Scientist: The binder covers a surface of strands and neighbouring loops, rich in threonines and acidic side chains, on a putative beta-lactamase-inhibitor-like PepSY-like domain-containing protein from Cytophagales.

The target sequence is: MKKTLLLAALALLTFGAQAQMLKAAQVPAVVKATFKAQYPTVTTNTWEKEHGNYEAAFTMKGATMSALINPAGELVEKETDMAATRLPAAVRATLARDYKTYKVTEAATIVSATGATTYEAELSKAGKKHDVLFNENGTLAKK

The starting design, a 72-residue helical minibinder, is: SLADIMMDILQRLYNAGRNRLLEILIRLFRRYVRRARRRGGSPESRAQTAAIDEIRRIFAARVKRRERRERR

Computed backbone of the complex, before any changes:
């Protein structure tokens, strides 16, 4: 009886523990300060903990965005959703040439802390979805 | 406020992994927003509608991002 309850409790703890949205009170003050400094006009956002970092999701000018901030309050990465038609011309050329049987369903710009910019495209074929990263020049980006 | 209640409910469903329920609610909120905008209303009513629309957009993006991570 007690051993079964403990195993069930452990299973429940491991079940669904991947990505967790946080209330603002659970986010370090330095992280919230960095977010406010970067996006002073944003009044509404959600927080999620991701691999030891804090991710804010919000909207600006109709675009959905995210900002990844480490516990020390440093901006690690930011992502902006975009229309696939706004991807760099070189990326769109690669998609048309090498992925012509896929539909591009989503796109985003990703900027790292170093200022490196990559572009992500979500591709769909036969109901299956794939994610591919590109450099601005249209070559495949790592990771 | 309605926006605050919406935020709390959607966060709880997201953390429980209830993507199907989230998608249903997100569609219902989108429908609510469309109807509310057609009616018009006071500045306060329009601000609440805008807040609800923003929250549903954020959660729609969160669900999509989680599905993307799950494909990896």

Colleague: All the structures and binding effects we discuss are computed, not measured. Each round alters the best binder so far, the incumbent.

Scientist: Does Phe59 to Leu with Arg62 to Phe improve or worsen predicted binding?

Colleague: It worsens it, leaving no reliable pose. Both original residues sit in helix 3 against target Met21 and Thr46, and Arg62 also pairs with target Glu48 and Glu55. Neither substitution can be blamed alone.

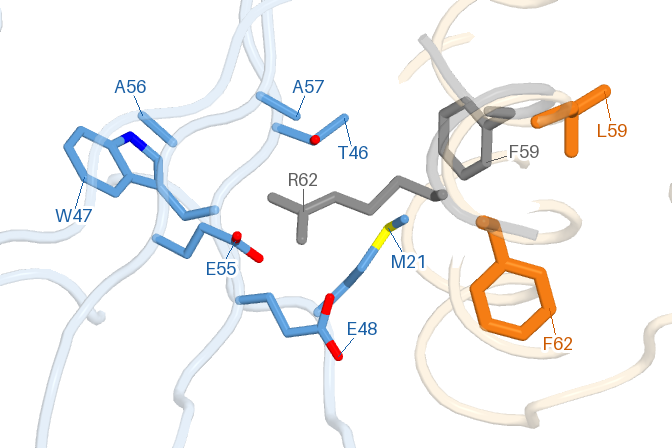
Phe59 to Leu and Arg62 to Phe on the earlier pose, with old side chains gray, new ones orange, and target residues including Met21, Thr46 and Glu48 blue. The close-ups each come from a single predicted structure, whose polar contacts are dashed; a bond that most other predictions lack is treated as absent in the text.

Scientist: Does Asn15 to His raise, lower or preserve binding?

Colleague: It is predicted to lower it. In helix 1, Asn15 hydrogen-bonds to the backbone of target Met21. Histidine gives no dependable pose; its ring may not fit that bond's geometry.

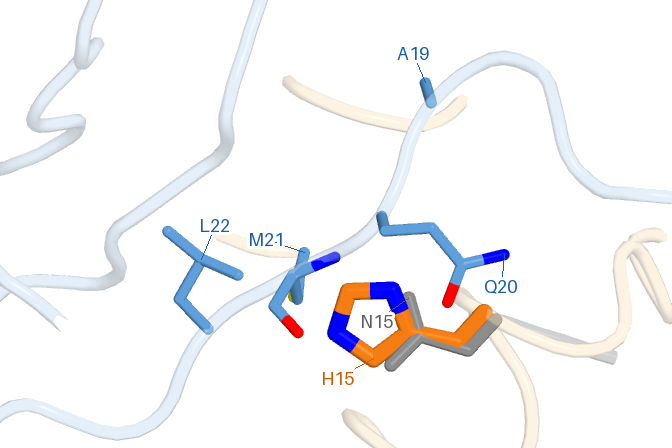
Asn15 to His on the earlier pose, near target Met21.

Scientist: Is Tyr14 to His an improvement?

Colleague: No, a predicted regression, with placement uncertain. Tyr14, in helix 1, rests on target Met21 and hydrogen-bonds to target Glu48. The shorter histidine probably cannot do both.

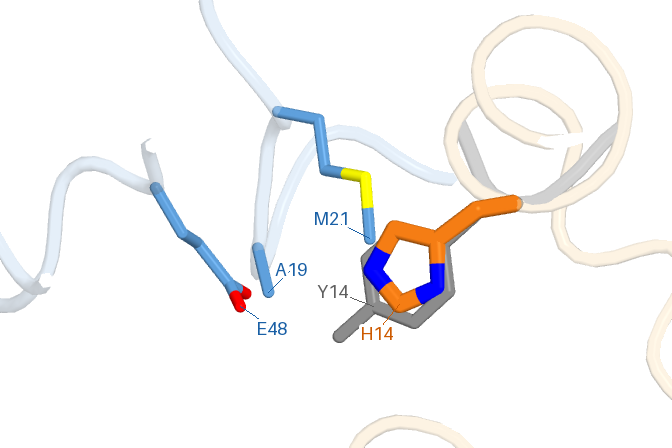
Tyr14 to His on the earlier pose, near target Met21 and Glu48.

Scientist: How would you categorise Arg69 to Ser?

Colleague: As affinity-reducing in the model. Arg69, in helix 3, forms salt bridges with target Glu48, Glu50 and Glu55. Serine yields no trustworthy pose, plausibly lacking the reach and charge for that cluster.

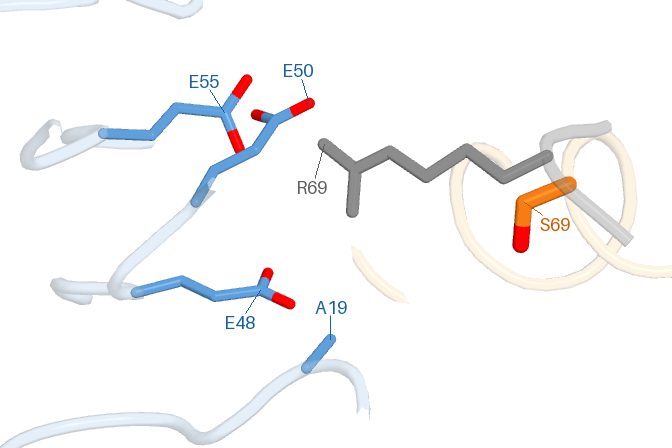
Arg69 to Ser on the earlier pose, near target Glu48, Glu50 and Glu55.

Scientist: Stronger or weaker with Arg62 to Pro?

Colleague: Weaker, by prediction, and without a clear pose. Proline cannot reproduce arginine's hydrogen bonds to target Thr46 and Glu55, though the trouble may instead be distortion of helix 3.

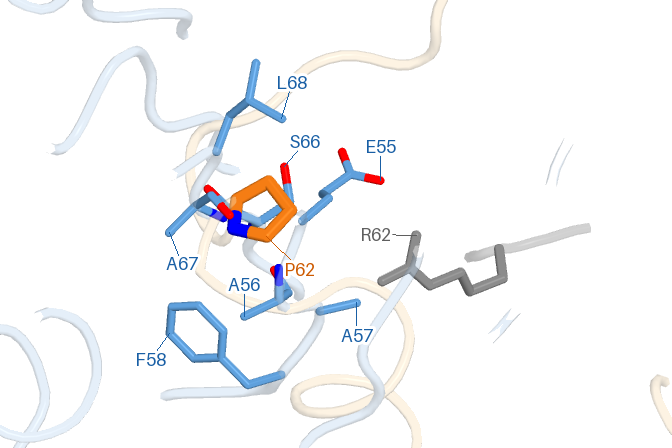
Arg62 to Pro on the earlier pose, near target Glu55 and Ala57.

Scientist: If we swap Gln11 to Phe, does the binder hold on differently?

Colleague: Yes, it is predicted to hold on better, and becomes the incumbent. In helix 1, glutamine touches target Met21 and hydrogen-bonds to the backbone of target Leu22. Phenylalanine lies against both and target Lys23. Broader packing apparently outweighs losing that bond and the bridge from binder Arg72 to target Glu120.

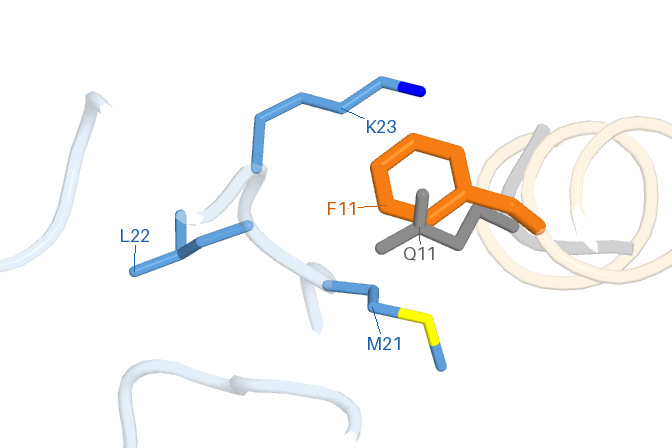
Gln11 to Phe, with target Met21, Leu22 and Lys23.

Scientist: Does Ile58 to Lys improve or worsen binding?

Colleague: It greatly worsens predicted binding. Ile58, in helix 3, nestles among target Thr44, Thr46, Ala57 and Phe58. Lysine gives no reliable pose, likely because burying a charge there is costly.

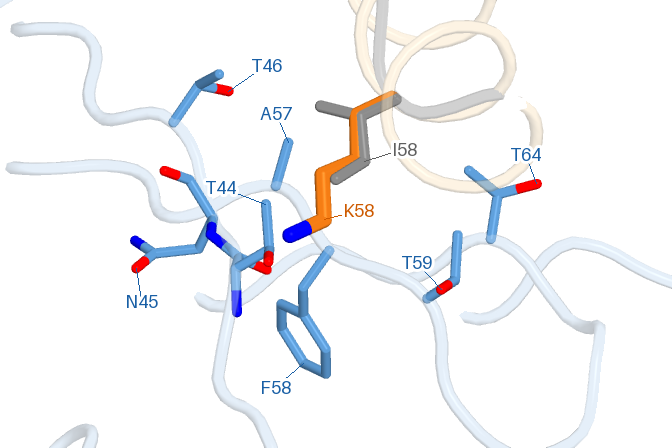
Ile58 to Lys on the earlier pose, near target Thr44, Thr46, Ala57 and Phe58.

Scientist: Does Glu54 to Asp with Phe59 to Val raise, lower or preserve binding?

Colleague: It lowers it in the model. In helix 3, aspartate keeps glutamate's hydrogen bond to target Thr59 but loses the packing, while valine loses phenylalanine's contact with target Met21 and Thr46. Either shortening could be responsible.

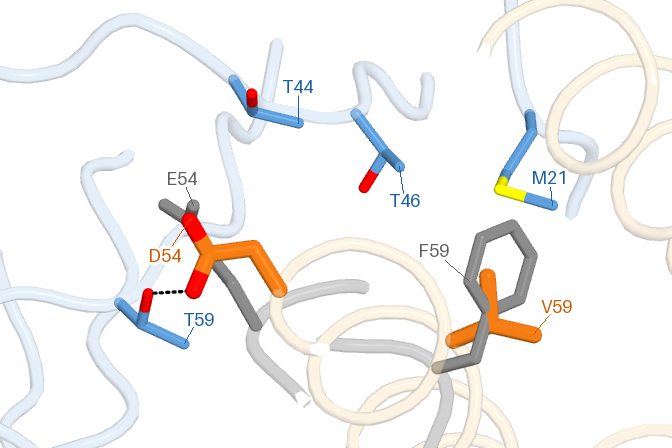
Glu54 to Asp and Phe59 to Val, with target Met21, Thr46 and Thr59.

Scientist: Is Leu28 to Glu with Arg62 to Val an improvement?

Colleague: Yes, a large predicted improvement, and both carry forward. Position 28, in helix 2, has no stable target contact either way. Val62 gives up arginine's hydrogen bonds and salt bridges, keeping only packing against target Met21. Binder Asp8 gains a bridge to target Lys23, and binder Arg69 gains contacts with target Glu50 and Glu55. A compact residue at 62 may let the helix settle better, but neither substitution is tested alone.

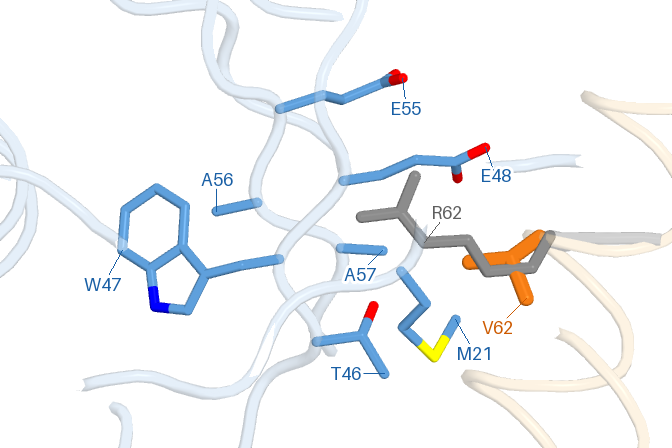
Arg62 to Val, with target Met21, Thr46, Glu48 and Glu55.

Scientist: Which category fits Ile58 to Val with Arg71 to Glu?

Colleague: Strongly affinity-reducing, as computed. Valine loses contact with target Thr44. Arg71, late in helix 3, pairs with target Glu122 and Asp131, whereas glutamate makes no lasting contact. Lost packing and charge repulsion could both contribute.

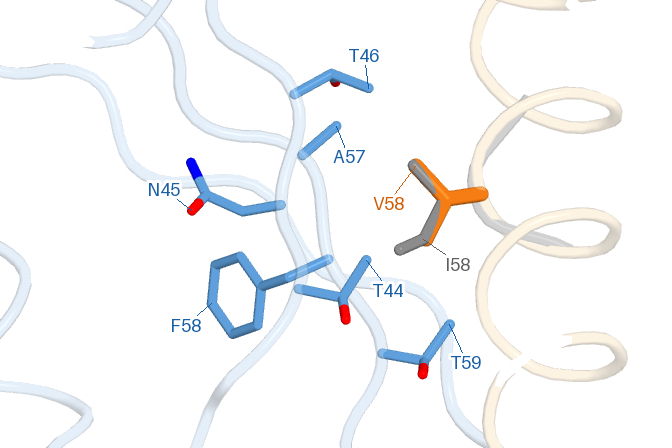
Ile58 to Val, with target Thr44, Thr46, Ala57 and Phe58.

Scientist: Is binding stronger or weaker with Glu54 to Leu?

Colleague: Much weaker, by prediction. Leucine touches target Thr44 and Thr59 but cannot make glutamate's hydrogen bond to the latter. Extra nonpolar contact seems poor compensation at this polar spot.

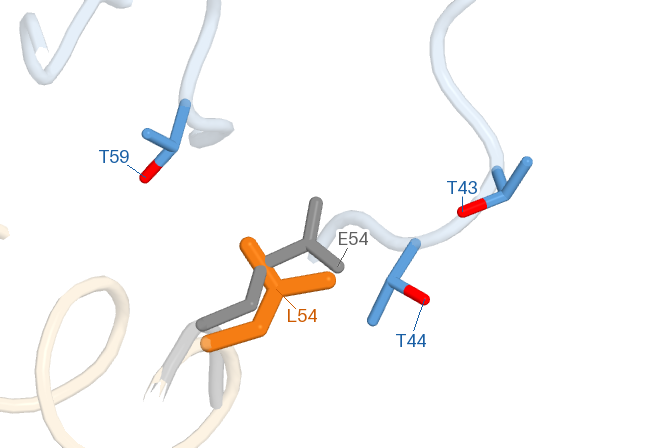
Glu54 to Leu, with target Thr44 and Thr59.

Scientist: Does Ala16 to Ser change the binder's hold?

Colleague: Not really; the predicted hold is similar, so the incumbent stays. Neither small side chain engages the target steadily from this helix 1 position.

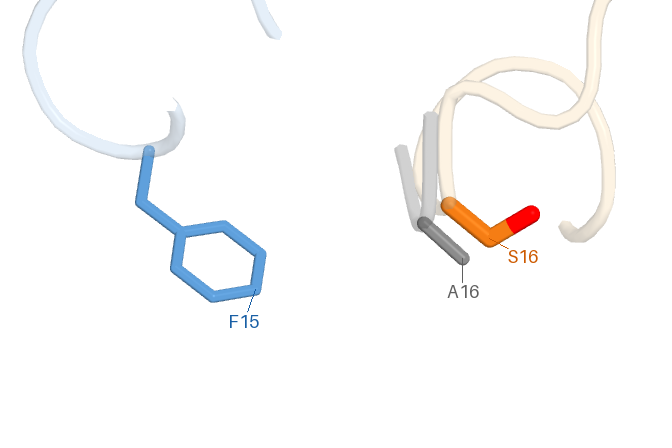
Ala16 to Ser, with target Phe15.

Scientist: Does Gly17 to Asn improve or worsen binding?

Colleague: Neither; it looks neutral in the model and is not kept. This loop position has no steady target contact with either residue, although the bridge from binder Asp8 to target Lys23 disappears.

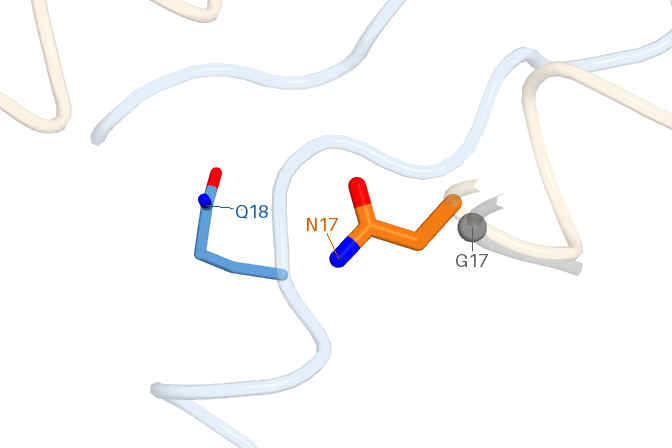
Gly17 to Asn, with target Gln18.

Scientist: Does Asp8 to Glu with Lys64 to Arg raise, lower or preserve binding?

Colleague: It raises predicted binding, and both join the incumbent. Glu8, in helix 1, keeps the bridge to target Lys23. Arg64, in helix 3, retains lysine's pairing with target Glu106 and adds target Asp81. Its broad charged group may help span those acids, though the credit belongs to the pair.

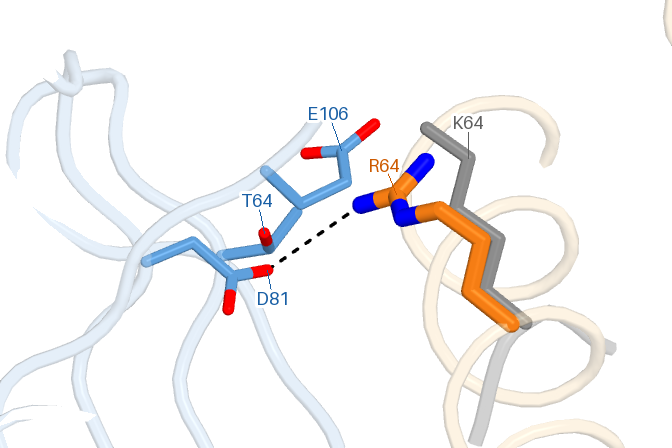
Lys64 to Arg, with target Asp81 and Glu106.

Scientist: Is Glu54 to Ser with Arg68 to Glu an improvement?

Colleague: No, a large predicted regression, without a dependable pose. Arg68, in helix 3, bridges to target Glu79 and Glu120, which would probably repel glutamate. Serine at 54 may also fall short of target Thr59.

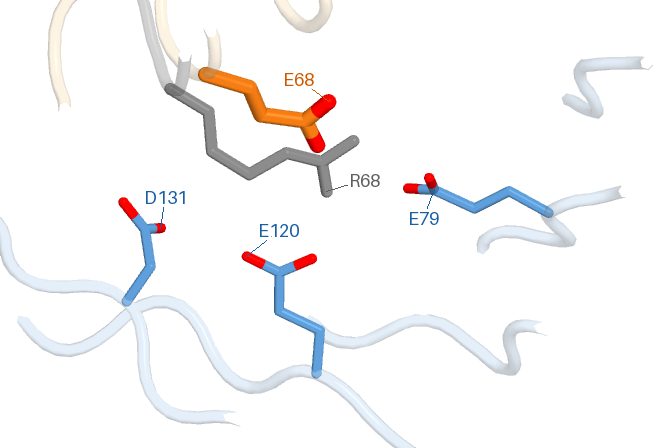
Arg68 to Glu on the earlier pose, near target Glu79, Glu120 and Asp131.

Scientist: How would you categorise Ala16 to Thr?

Colleague: Affinity-neutral, by prediction, so alanine stays. Alanine only grazes target Phe15; the larger threonine rests against it, with no evident benefit.

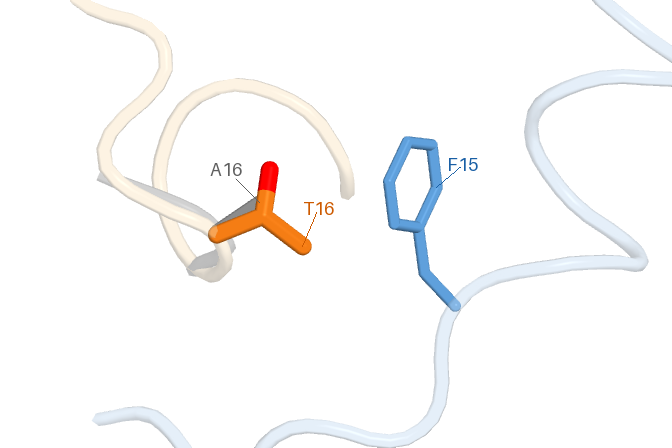
Ala16 to Thr near target Phe15, with the old binder laid onto the new pose.

Scientist: Stronger or weaker with Ile58 to Ala and Arg66 to Ala?

Colleague: Far weaker in the model, with placement uncertain. In helix 3, Ile58 covers the patch around target Thr46 and Ala57, and Arg66 touches target Ala19. Alanines presumably leave gaps, though their effects cannot be separated.

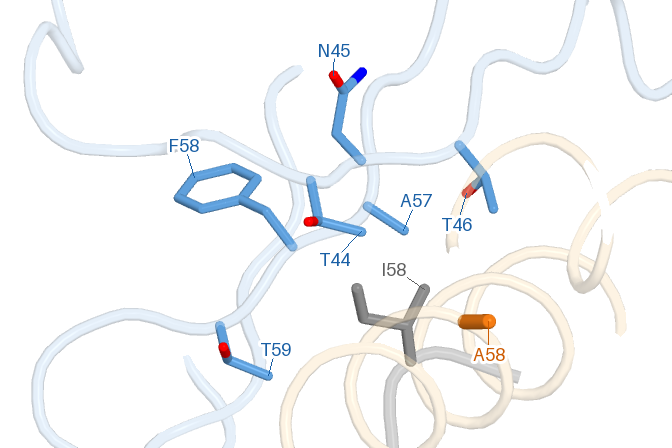
Ile58 to Ala on the earlier pose, near target Thr44, Thr46, Ala57 and Phe58.

Scientist: With Glu54 to Lys and Arg65 to Gln, does the binder hold on differently?

Colleague: Yes, its predicted hold weakens. Lysine still touches target Thr59 but loses the hydrogen bond. Arg65, in helix 3, pairs with target Glu79 and Asp81, while neutral glutamine merely brushes target Glu55 and Glu79. Either loss could matter.

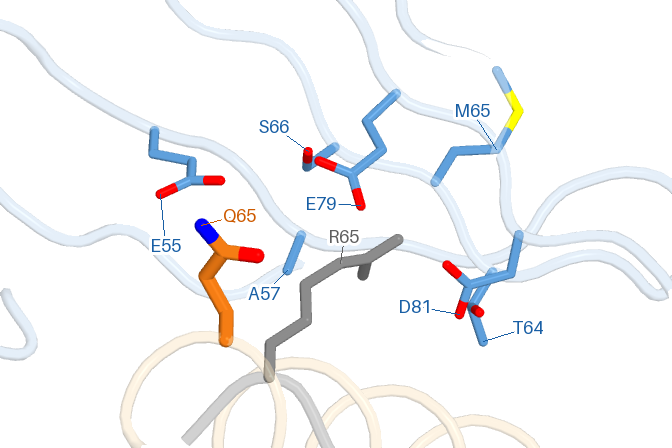
Arg65 to Gln, with target Glu55, Glu79 and Asp81.

Scientist: Which design comes out best?

Colleague: The one carrying Asp8 to Glu, Gln11 to Phe, Leu28 to Glu, Arg62 to Val and Lys64 to Arg. It is predicted to bind far better than the start, with a confidently modelled interface.

Its sequence is: SLADIMMEILFRLYNAGRNRLLEILIREFRRYVRRARRRGGSPESRAQTAAIDEIRRIFAAVVRRRERRERR

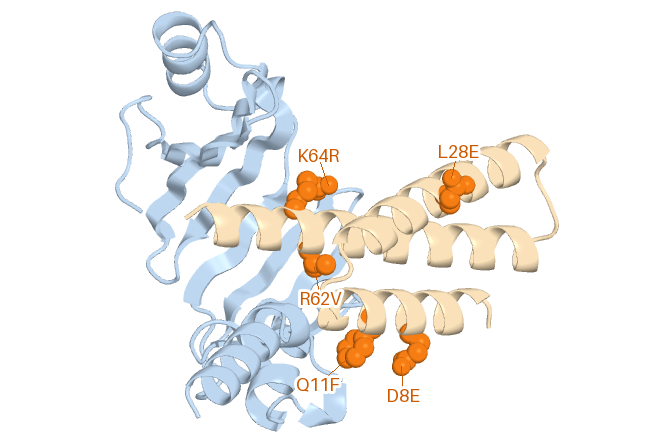
The final complex, with the target pale blue, the binder pale orange and the changed side chains as orange spheres.

Scientist: So what does this target want from a binder?

Colleague: The predictions favor close packing beside a run of positive charge. Binder Phe11, Tyr14, Asn15, Phe59 and Val62 gather around target Met21, and binder Ile58 covers the patch by target Thr46 and Ala57. Binder Tyr14, Asn15 and Glu54 supply hydrogen bonds that appear worth keeping. Binder arginines at 64, 65, 68, 69 and 71 meet the target's acids, while an acid at binder position 8 meets target Lys23.

They disfavor lysine at binder position 58, proline at 62, leucine at 54, histidine at 14 or 15, and serine at 69. On the less certain evidence of paired substitutions, they also argue against shrinking 58 or 59, or removing the positive charge at 65, 68 or 71.